# A nanobody against a bacterial cupin

The target was a bacterial cupin, or possibly one domain of it: MALVLGIGTVGGEQAPPTESKGVQISPPEALDLTPWADDMKGRQLRIRKLTVEPGGVLGLHSHKDRPDASYIVEGELTEYRAGGYIRQRPAGMLGTSGKDVTHWLENKGTTPAVLIVVDVFKQP

The starting nanobody, numbered sequentially along its chain, was: EVQLVESGGGLVQPGGSLRLSCAASGYTDSIFLMGWYRQAPGKGREFVAAILSDGAAFYADSVKGRFTISRDNSKNTVYLQMNSLRAEDTAVYYCAAKSYDGIDPDYWGQGTQVTVSS

The predicted pose of the binder on its target:
Amino acid sequence: MALVLGIGTVGGEQAPPTESKGVQISPPEALDLTPWADDMKGRQLRIRKLTVEPGGVLGLHSHKDRPDASYIVEGELTEYRAGGYIRQRPAGMLGTSGKDVTHWLENKGTTPAVLIVVDVFKQP
Amino acid sequence: EVQLVESGGGLVQPGGSLRLSCAASGYTDSIFLMGWYRQAPGKGREFVAAILSDGAAFYADSVKGRFTISRDNSKNTVYLQMNSLRAEDTAVYYCAAKSYDGIDPDYWGQGTQVTVSS
């Protein structure tokens, strides 16, 4: 049985999914940011394409150290955060996620959701 | 990188208790989430419990009220207190960690066996 998807952690509600399913992530294209500023050493400006299949889930994750911008190319996603936050992200939507964002998303539609994500990523 | 070491598994009678520990070492400031997953013979891995760096805790429905996840930040150690154990809790329990940079859990421990049997 698929992981039951929920919002919040209190009152017997379902745990947010901690693992992704039905998500394909392209190889990245990346620009090394080290030459641009001392505080950018080891970081990249990275662009990827994500595809979330119908019923797919992008599990709970934080943007505390990985700011991003995104664009929904097709399909739609539903975004969840703590405190009962639910937001629809249809095709054509732009978005950013700053350091305070911890969320998970799912594709409740019947077609793939495709998005472009640009982030600042710290290389291991 | 992060290394995770589980301990505390064993054999216990139904209704009994065990406490699992997962000690993290290495670059532990990068950890956003630590959690426990389990896998019984012939079954897929399933989520048990997780705790975020801010202390928020989540549980699978099957363990709510019986299991408690907690964290000791001074030791970089996460605990799973398992009470009122049942035969269906028998599994290998894995500690996992997800970094702030990761979408999925990045690091996994070796697993510790929990067996609930008369």

All structures and binding outcomes here were predicted by computer rather than measured.

Step 1. Asparagine went in place of Asp101, in the nanobody's CDR3. One would expect this variant to bind more tightly than the starting design. The aspartate had rested against target Phe121. Asparagine kept that contact and added a hydrogen bond to the backbone of target Lys122, while binder Tyr100 gained a contact with target Asp65. The two side chains are similar in size, but the neutral amide can donate a hydrogen bond, which probably explains the gain. This variant became the running best.

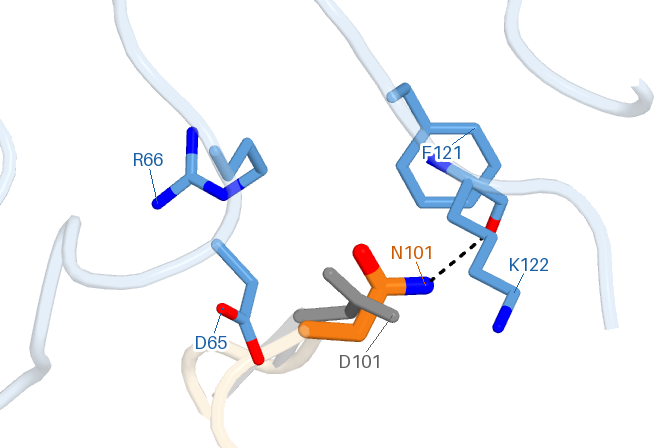
Asparagine (orange) in place of Asp101 (gray), with target Asp65, Arg66, Phe121 and Lys122 in blue. These views use one predicted model apiece and draw its polar contacts as dashes; some don't hold up in repeat predictions, and the text doesn't count them.

Step 2. Tyrosine went in place of Phe32, in CDR1. The prediction was much weaker binding, with no reliable placement on the target. The phenylalanine had nestled against target Leu60, His61, Ser62 and Thr102. Tyrosine adds only a hydroxyl, so this site may lack either the room or a hydrogen-bond partner for it. Phe32 stayed.

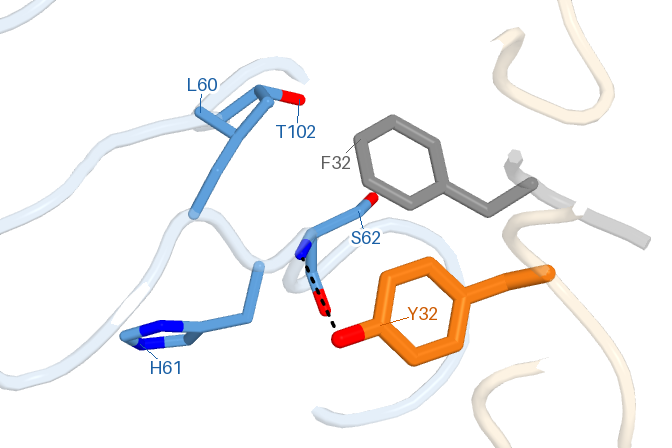
Tyrosine in place of Phe32, with target Leu60, His61, Ser62 and Thr102.

Step 3. Arginine went in place of Tyr59 in CDR2, with tryptophan in place of Tyr100 and asparagine in place of Ile103 in CDR3. Together they were a large predicted loss for binding, and no dependable complex emerged. Tyr59 had only grazed target Ala15, but Tyr100 had lain against target Ser62, Lys64 and Asp65, and Ile103 against target Leu58. A bulkier ring or a polar group beside that leucine could each have been costly. None was kept.

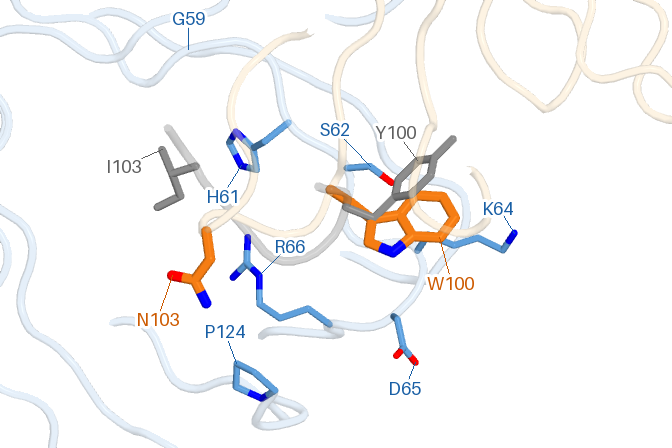
Tryptophan in place of Tyr100 and asparagine in place of Ile103, with target residues including His61, Ser62, Lys64 and Asp65.

Step 4. Threonine went in place of Met34 in CDR1, and isoleucine in place of Ala56 in CDR2. One would expect this variant to bind about as tightly as the running best. Neither position touched the target consistently, before or after, which fits the lack of effect. Nearby, contact with target Leu60 passed from binder Leu52 to binder Phe58. The running best was unchanged.

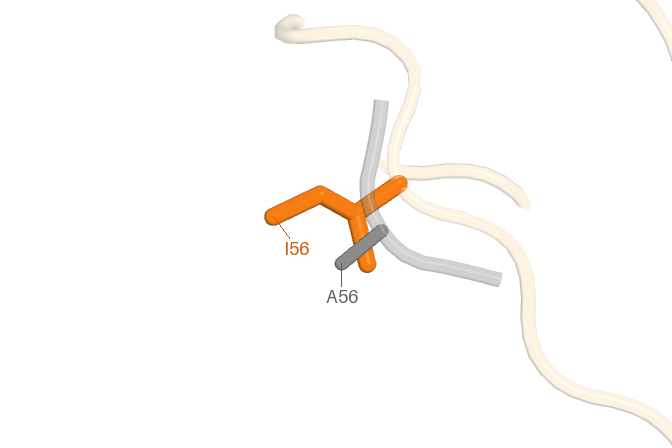
Isoleucine in place of Ala56, with no target residue near enough to show.

Step 5. Methionine went in place of Phe58 in CDR2, tyrosine in place of Asn101, and threonine in place of Ile103. The variant was predicted to bind far worse, and its position on the target was uncertain. The mutations removed the ring lying on target Ala15 and Pro16, the amide bonded to target Lys122, and some of the hydrocarbon beside target Leu58. Any of these could have mattered, and all were dropped.

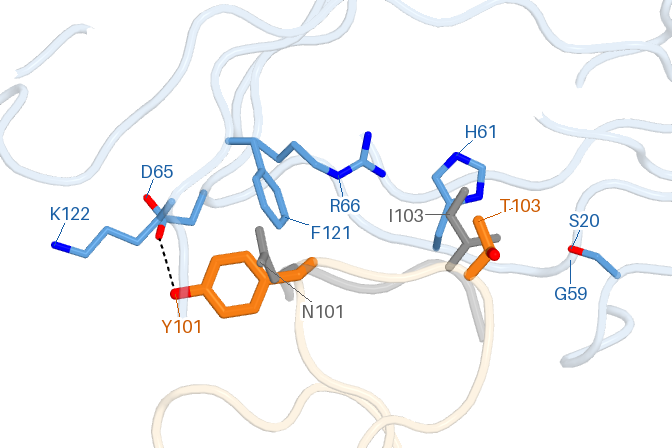
Threonine in place of Ile103 and tyrosine in place of Asn101, with target residues including His61, Phe121 and Lys122.

Step 6. Arginine went in place of Asn101, tyrosine in place of Ile103, and threonine in place of Asp104, all in CDR3. This was a large loss for predicted binding, again without a trustworthy structure. Asp104 had hydrogen-bonded to both the backbone and the side chain of target Ser20, which a shorter, uncharged threonine might not manage. Larger residues also replaced those meeting target Phe121 and Leu58, so the cause could not be isolated. The running best stood.

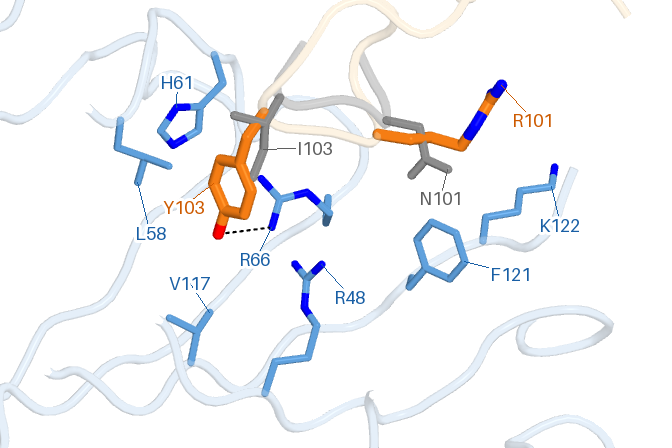
Tyrosine in place of Ile103 and arginine in place of Asn101, with target residues including Leu58, His61, Phe121 and Lys122.

Step 7. Threonine went in place of Ala56, isoleucine in place of Ala57, and tyrosine in place of Phe58, all in CDR2. One would expect tighter binding from this variant than from the running best. Positions 56 and 57 made no lasting target contact in either form, and tyrosine lay on target Ala15 and Pro16 just as phenylalanine had. An aromatic face suits a proline ring, but the contacts did not explain the improvement. All three mutations were carried forward.

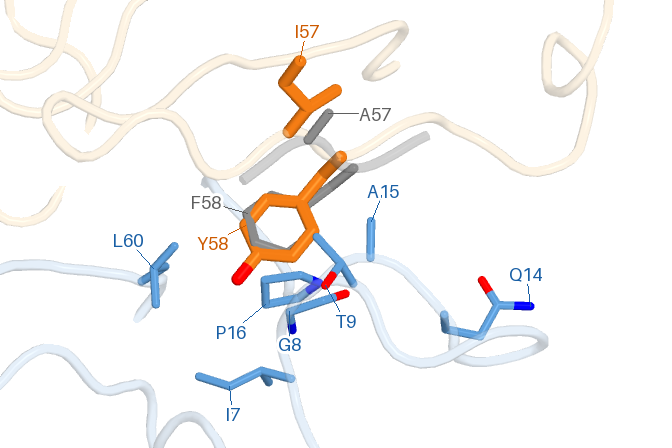
Tyrosine in place of Phe58 and isoleucine in place of Ala57, with target residues including Gln14, Ala15, Pro16 and Leu60.

Step 8. Threonine went in place of Ser99 and glutamine in place of Asp106, both in CDR3. The predicted result was better binding. Neither position held a steady contact with the target, before or after. The pair may have favored a useful shape of the loop between them, though that is conjecture. Both joined the running best.

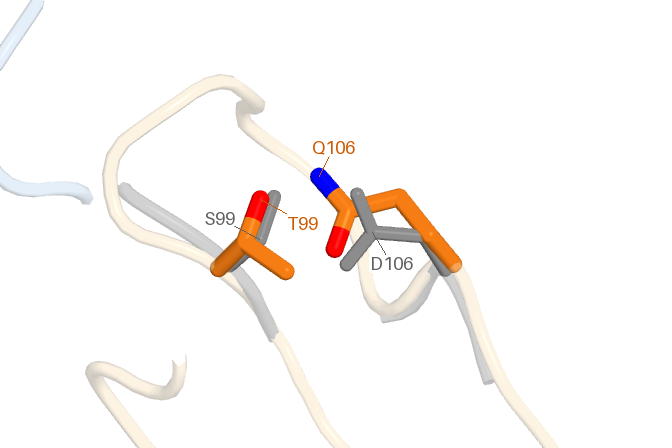
Threonine in place of Ser99 and glutamine in place of Asp106, with no target residue near enough to show.

Step 9. Glycine went in place of Asp104. It was a large predicted loss for binding. The aspartate had sat against target Ser20 and hydrogen-bonded to its backbone and side chain, whereas glycine made no stable contact. Binder Ile103 traded target His61 for Ile25, and the nanobody's framework Lys64 lost its hydrogen bond to the backbone of target Glu13. The carboxylate thus appeared to anchor CDR3, although glycine's flexibility may have added to the cost. Asp104 stayed.

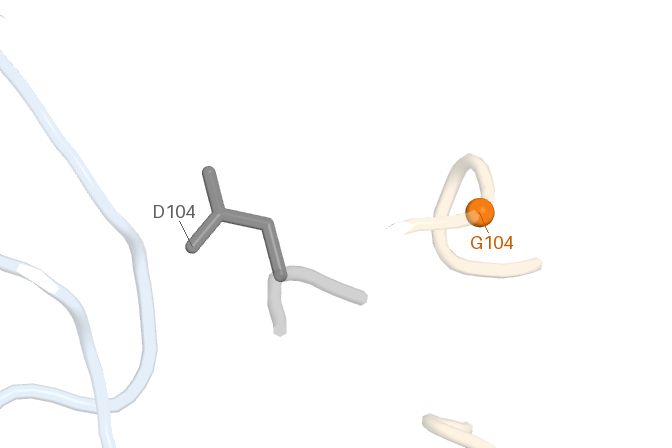
Glycine in place of Asp104, with the old binder laid onto the new pose and no target residue near enough to show.

Step 10. Phenylalanine went in place of Asn101. One would expect this variant to bind much more weakly than the running best. The ring touched target Asp65, Phe121 and Lys122, but could not make asparagine's hydrogen bond to the Lys122 backbone. Binder Lys64 also lost its bond to target Glu13. As in step 1, a small hydrogen-bond donor seemed to suit this position, and broader contact did not make up for losing it. Asn101 stayed.

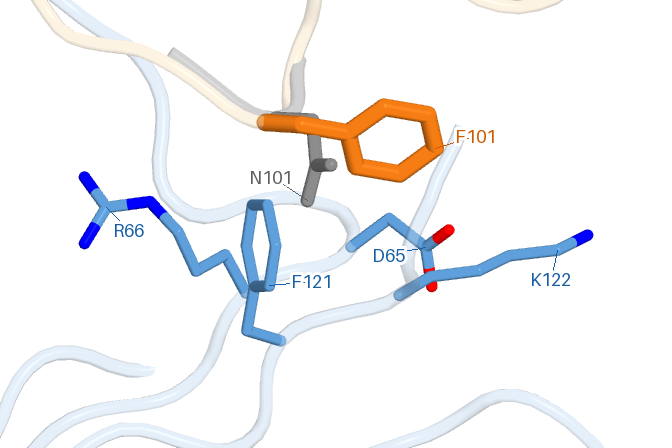
Phenylalanine in place of Asn101, with target Asp65, Arg66, Phe121 and Lys122.

Step 11. Tryptophan went in place of Tyr58 and leucine in place of Tyr100. Predicted binding was far worse, and the nanobody could not be placed with confidence. Tryptophan may have been too large for the site on target Ala15 and Pro16, or leucine too small to span target Ser62, Lys64 and Asp65. Both tyrosines were retained.

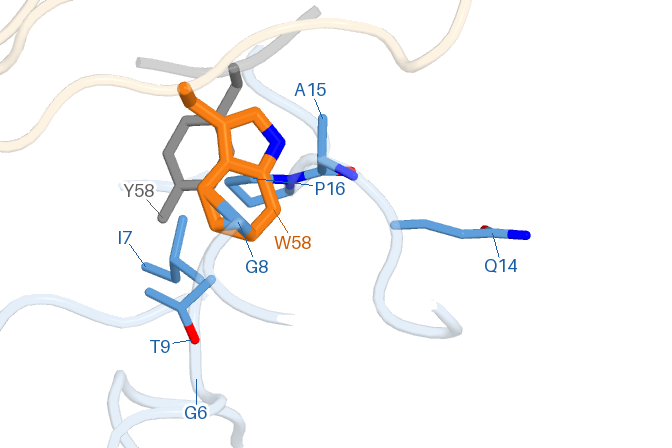
Tryptophan in place of Tyr58, with target residues including Gln14, Ala15 and Pro16.

Step 12. Glutamate went in place of Tyr100, serine in place of Gly102, and tyrosine in place of Ile103. The set was a loss for predicted binding. Glutamate still touched target Lys64 and made hydrogen bonds involving target Asp65 and Arg66, but gave up Ser62. Serine brushed target His61, much as glycine had. Tyr103 kept target Leu58 and His61, reached Ile25 and Leu50, and bonded through its own backbone to Ser20. The added contacts did not explain the decline; losing the ring at 100 or the backbone freedom at 102 may have outweighed them. None was kept.

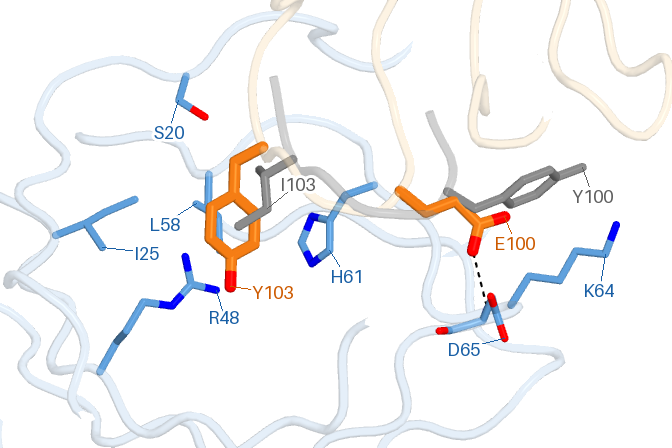
Tyrosine in place of Ile103 and glutamate in place of Tyr100, with target residues including Ser20, Ile25, Leu58, His61, Lys64 and Asp65.

Step 13. Isoleucine went in place of Leu33 in CDR1, phenylalanine in place of Tyr100, and asparagine in place of Gly102. One would expect far weaker binding than with the running best. Phenylalanine preserved tyrosine's contacts, and asparagine only skimmed target His61. Position 33 moved its faint contact from target Thr18 to Leu60, while binder Phe32 lost Leu60 and binder Lys64 lost its bond to target Glu13. The branched isoleucine may have disturbed neighboring Phe32, but no mutation was tested alone. All were dropped.

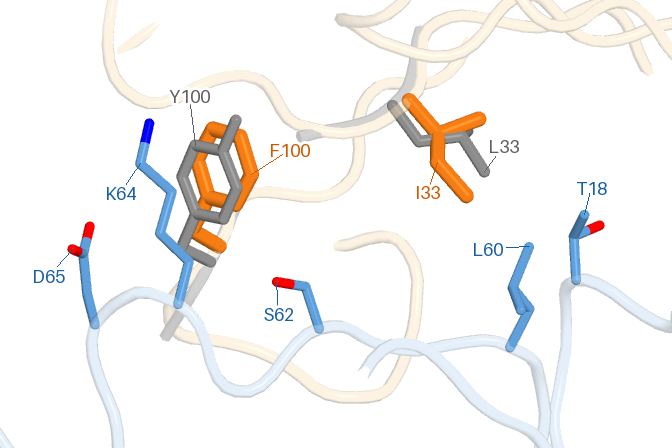
Phenylalanine in place of Tyr100 and isoleucine in place of Leu33, with target Thr18, Leu60, Ser62, Lys64 and Asp65.

Step 14. Histidine went in place of Tyr59, aspartate in place of Asn101, and glycine in place of Asp104. The prediction for this variant was much poorer binding. Histidine grazed target Ala15 as tyrosine had, but the hydrogen bonds to target Lys122 and Ser20 disappeared, consistent with steps 1 and 9. Binder Ile103 also lost target His61. New contacts from binder Tyr27 to target Pro124 and from binder Tyr100 to target Arg66 evidently did not compensate, and the running best stood.

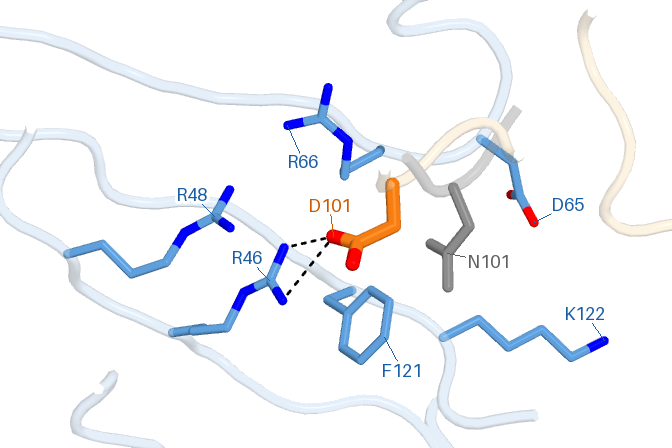
Aspartate in place of Asn101, with target residues including Asp65, Arg66, Phe121 and Lys122.

Step 15. Threonine went in place of Leu33. This was a large loss for computed binding. Leucine had made only slight contact with target Thr18 in the running best, and threonine made none that lasted. Binder Ile103 also came away from target Leu58. So slight a direct contact hardly accounts for the result, and leucine may instead have supported the surrounding binding loops. Leu33 stayed.

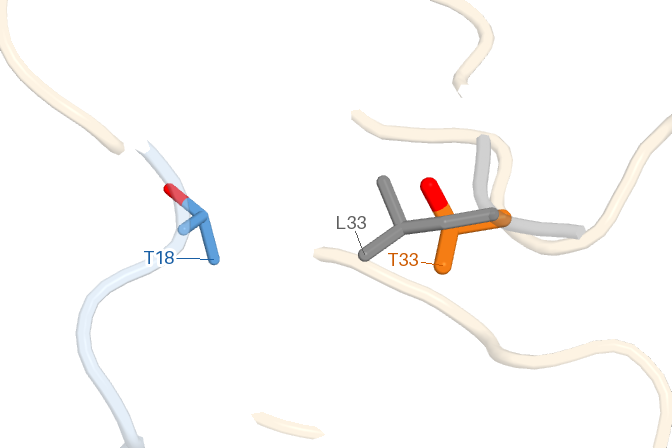
Threonine in place of Leu33, with target Thr18.

Step 16. Leucine went in place of Tyr100 and methionine in place of Ile103. One would expect this variant to bind far more weakly than the running best. Leucine kept only target Lys64, and methionine left target Leu58 and His61 for glancing contacts with Ile25 and Arg48. The nanobody shifted, bringing binder Trp108 onto target Glu19. Binder Phe47 lost target Thr18, and the bonds from binder Lys64 and Asp104 to the target backbone broke. Side-chain shape apparently mattered here, beyond being hydrophobic. Neither mutation was kept.

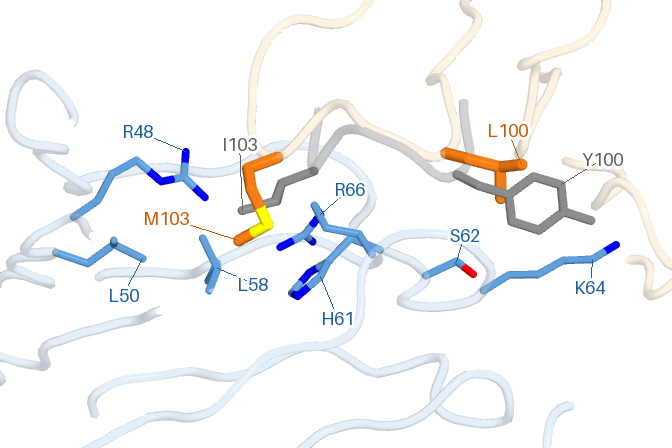
Methionine in place of Ile103 and leucine in place of Tyr100, with target residues including Arg48, Leu58, His61, Ser62 and Lys64.

The best design overall came from step 8 and carried Thr56, Ile57, Tyr58, Thr99, Asn101 and Gln106. It had a confidently modelled interface and was predicted to bind far better than the start.

Its sequence was: EVQLVESGGGLVQPGGSLRLSCAASGYTDSIFLMGWYRQAPGKGREFVAAILSDGTIYYADSVKGRFTISRDNSKNTVYLQMNSLRAEDTAVYYCAAKTYNGIDPQYWGQGTQVTVSS

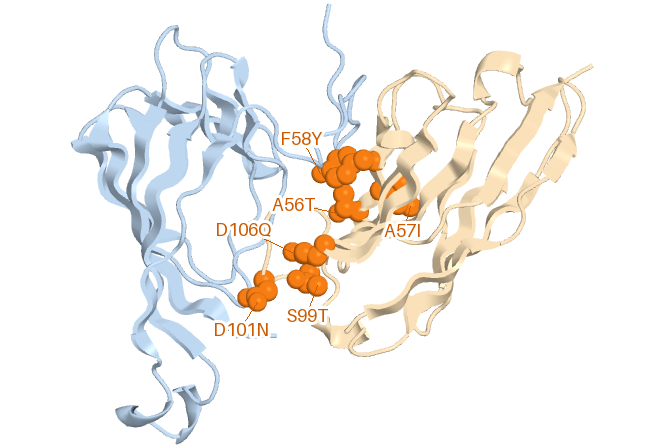
The final complex, with the target in pale blue, the nanobody in pale orange and the side chains that differ from the start as orange spheres.

For this target, the predictions favored small polar side chains at two CDR3 positions: Asn101, bonding to the backbone of target Lys122, and Asp104, holding target Ser20. They favored phenylalanine at binder position 32, against target Leu60, His61, Ser62 and Thr102, and leucine beside it at 33. The best design also had Tyr58 on target Ala15 and Pro16, Tyr100 along target Ser62, Lys64 and Asp65, and Ile103 against target Leu58 and His61, though these positions were only changed in combination.

Several modelled contacts were never tested by mutation. In the nanobody framework, Tyr37 hydrogen-bonded to target Thr18, Arg45 formed a salt bridge with Glu19, Phe47 touched Ala15 and Thr18, and Lys64 bonded to the Glu13 backbone. In the binding loops, Leu52 met target Leu60, Lys98 bonded to the backbone of Thr18 and Leu60, and Pro105 rested on Glu19.

The predictions argued against tyrosine at binder position 32, threonine at 33, phenylalanine at 101 and glycine at 104, and every variant that replaced Tyr100, Gly102 or Ile103 fared worse. They favored conserving these side chains, with room for change at positions outside direct contact, such as 56, 57, 99 and 106.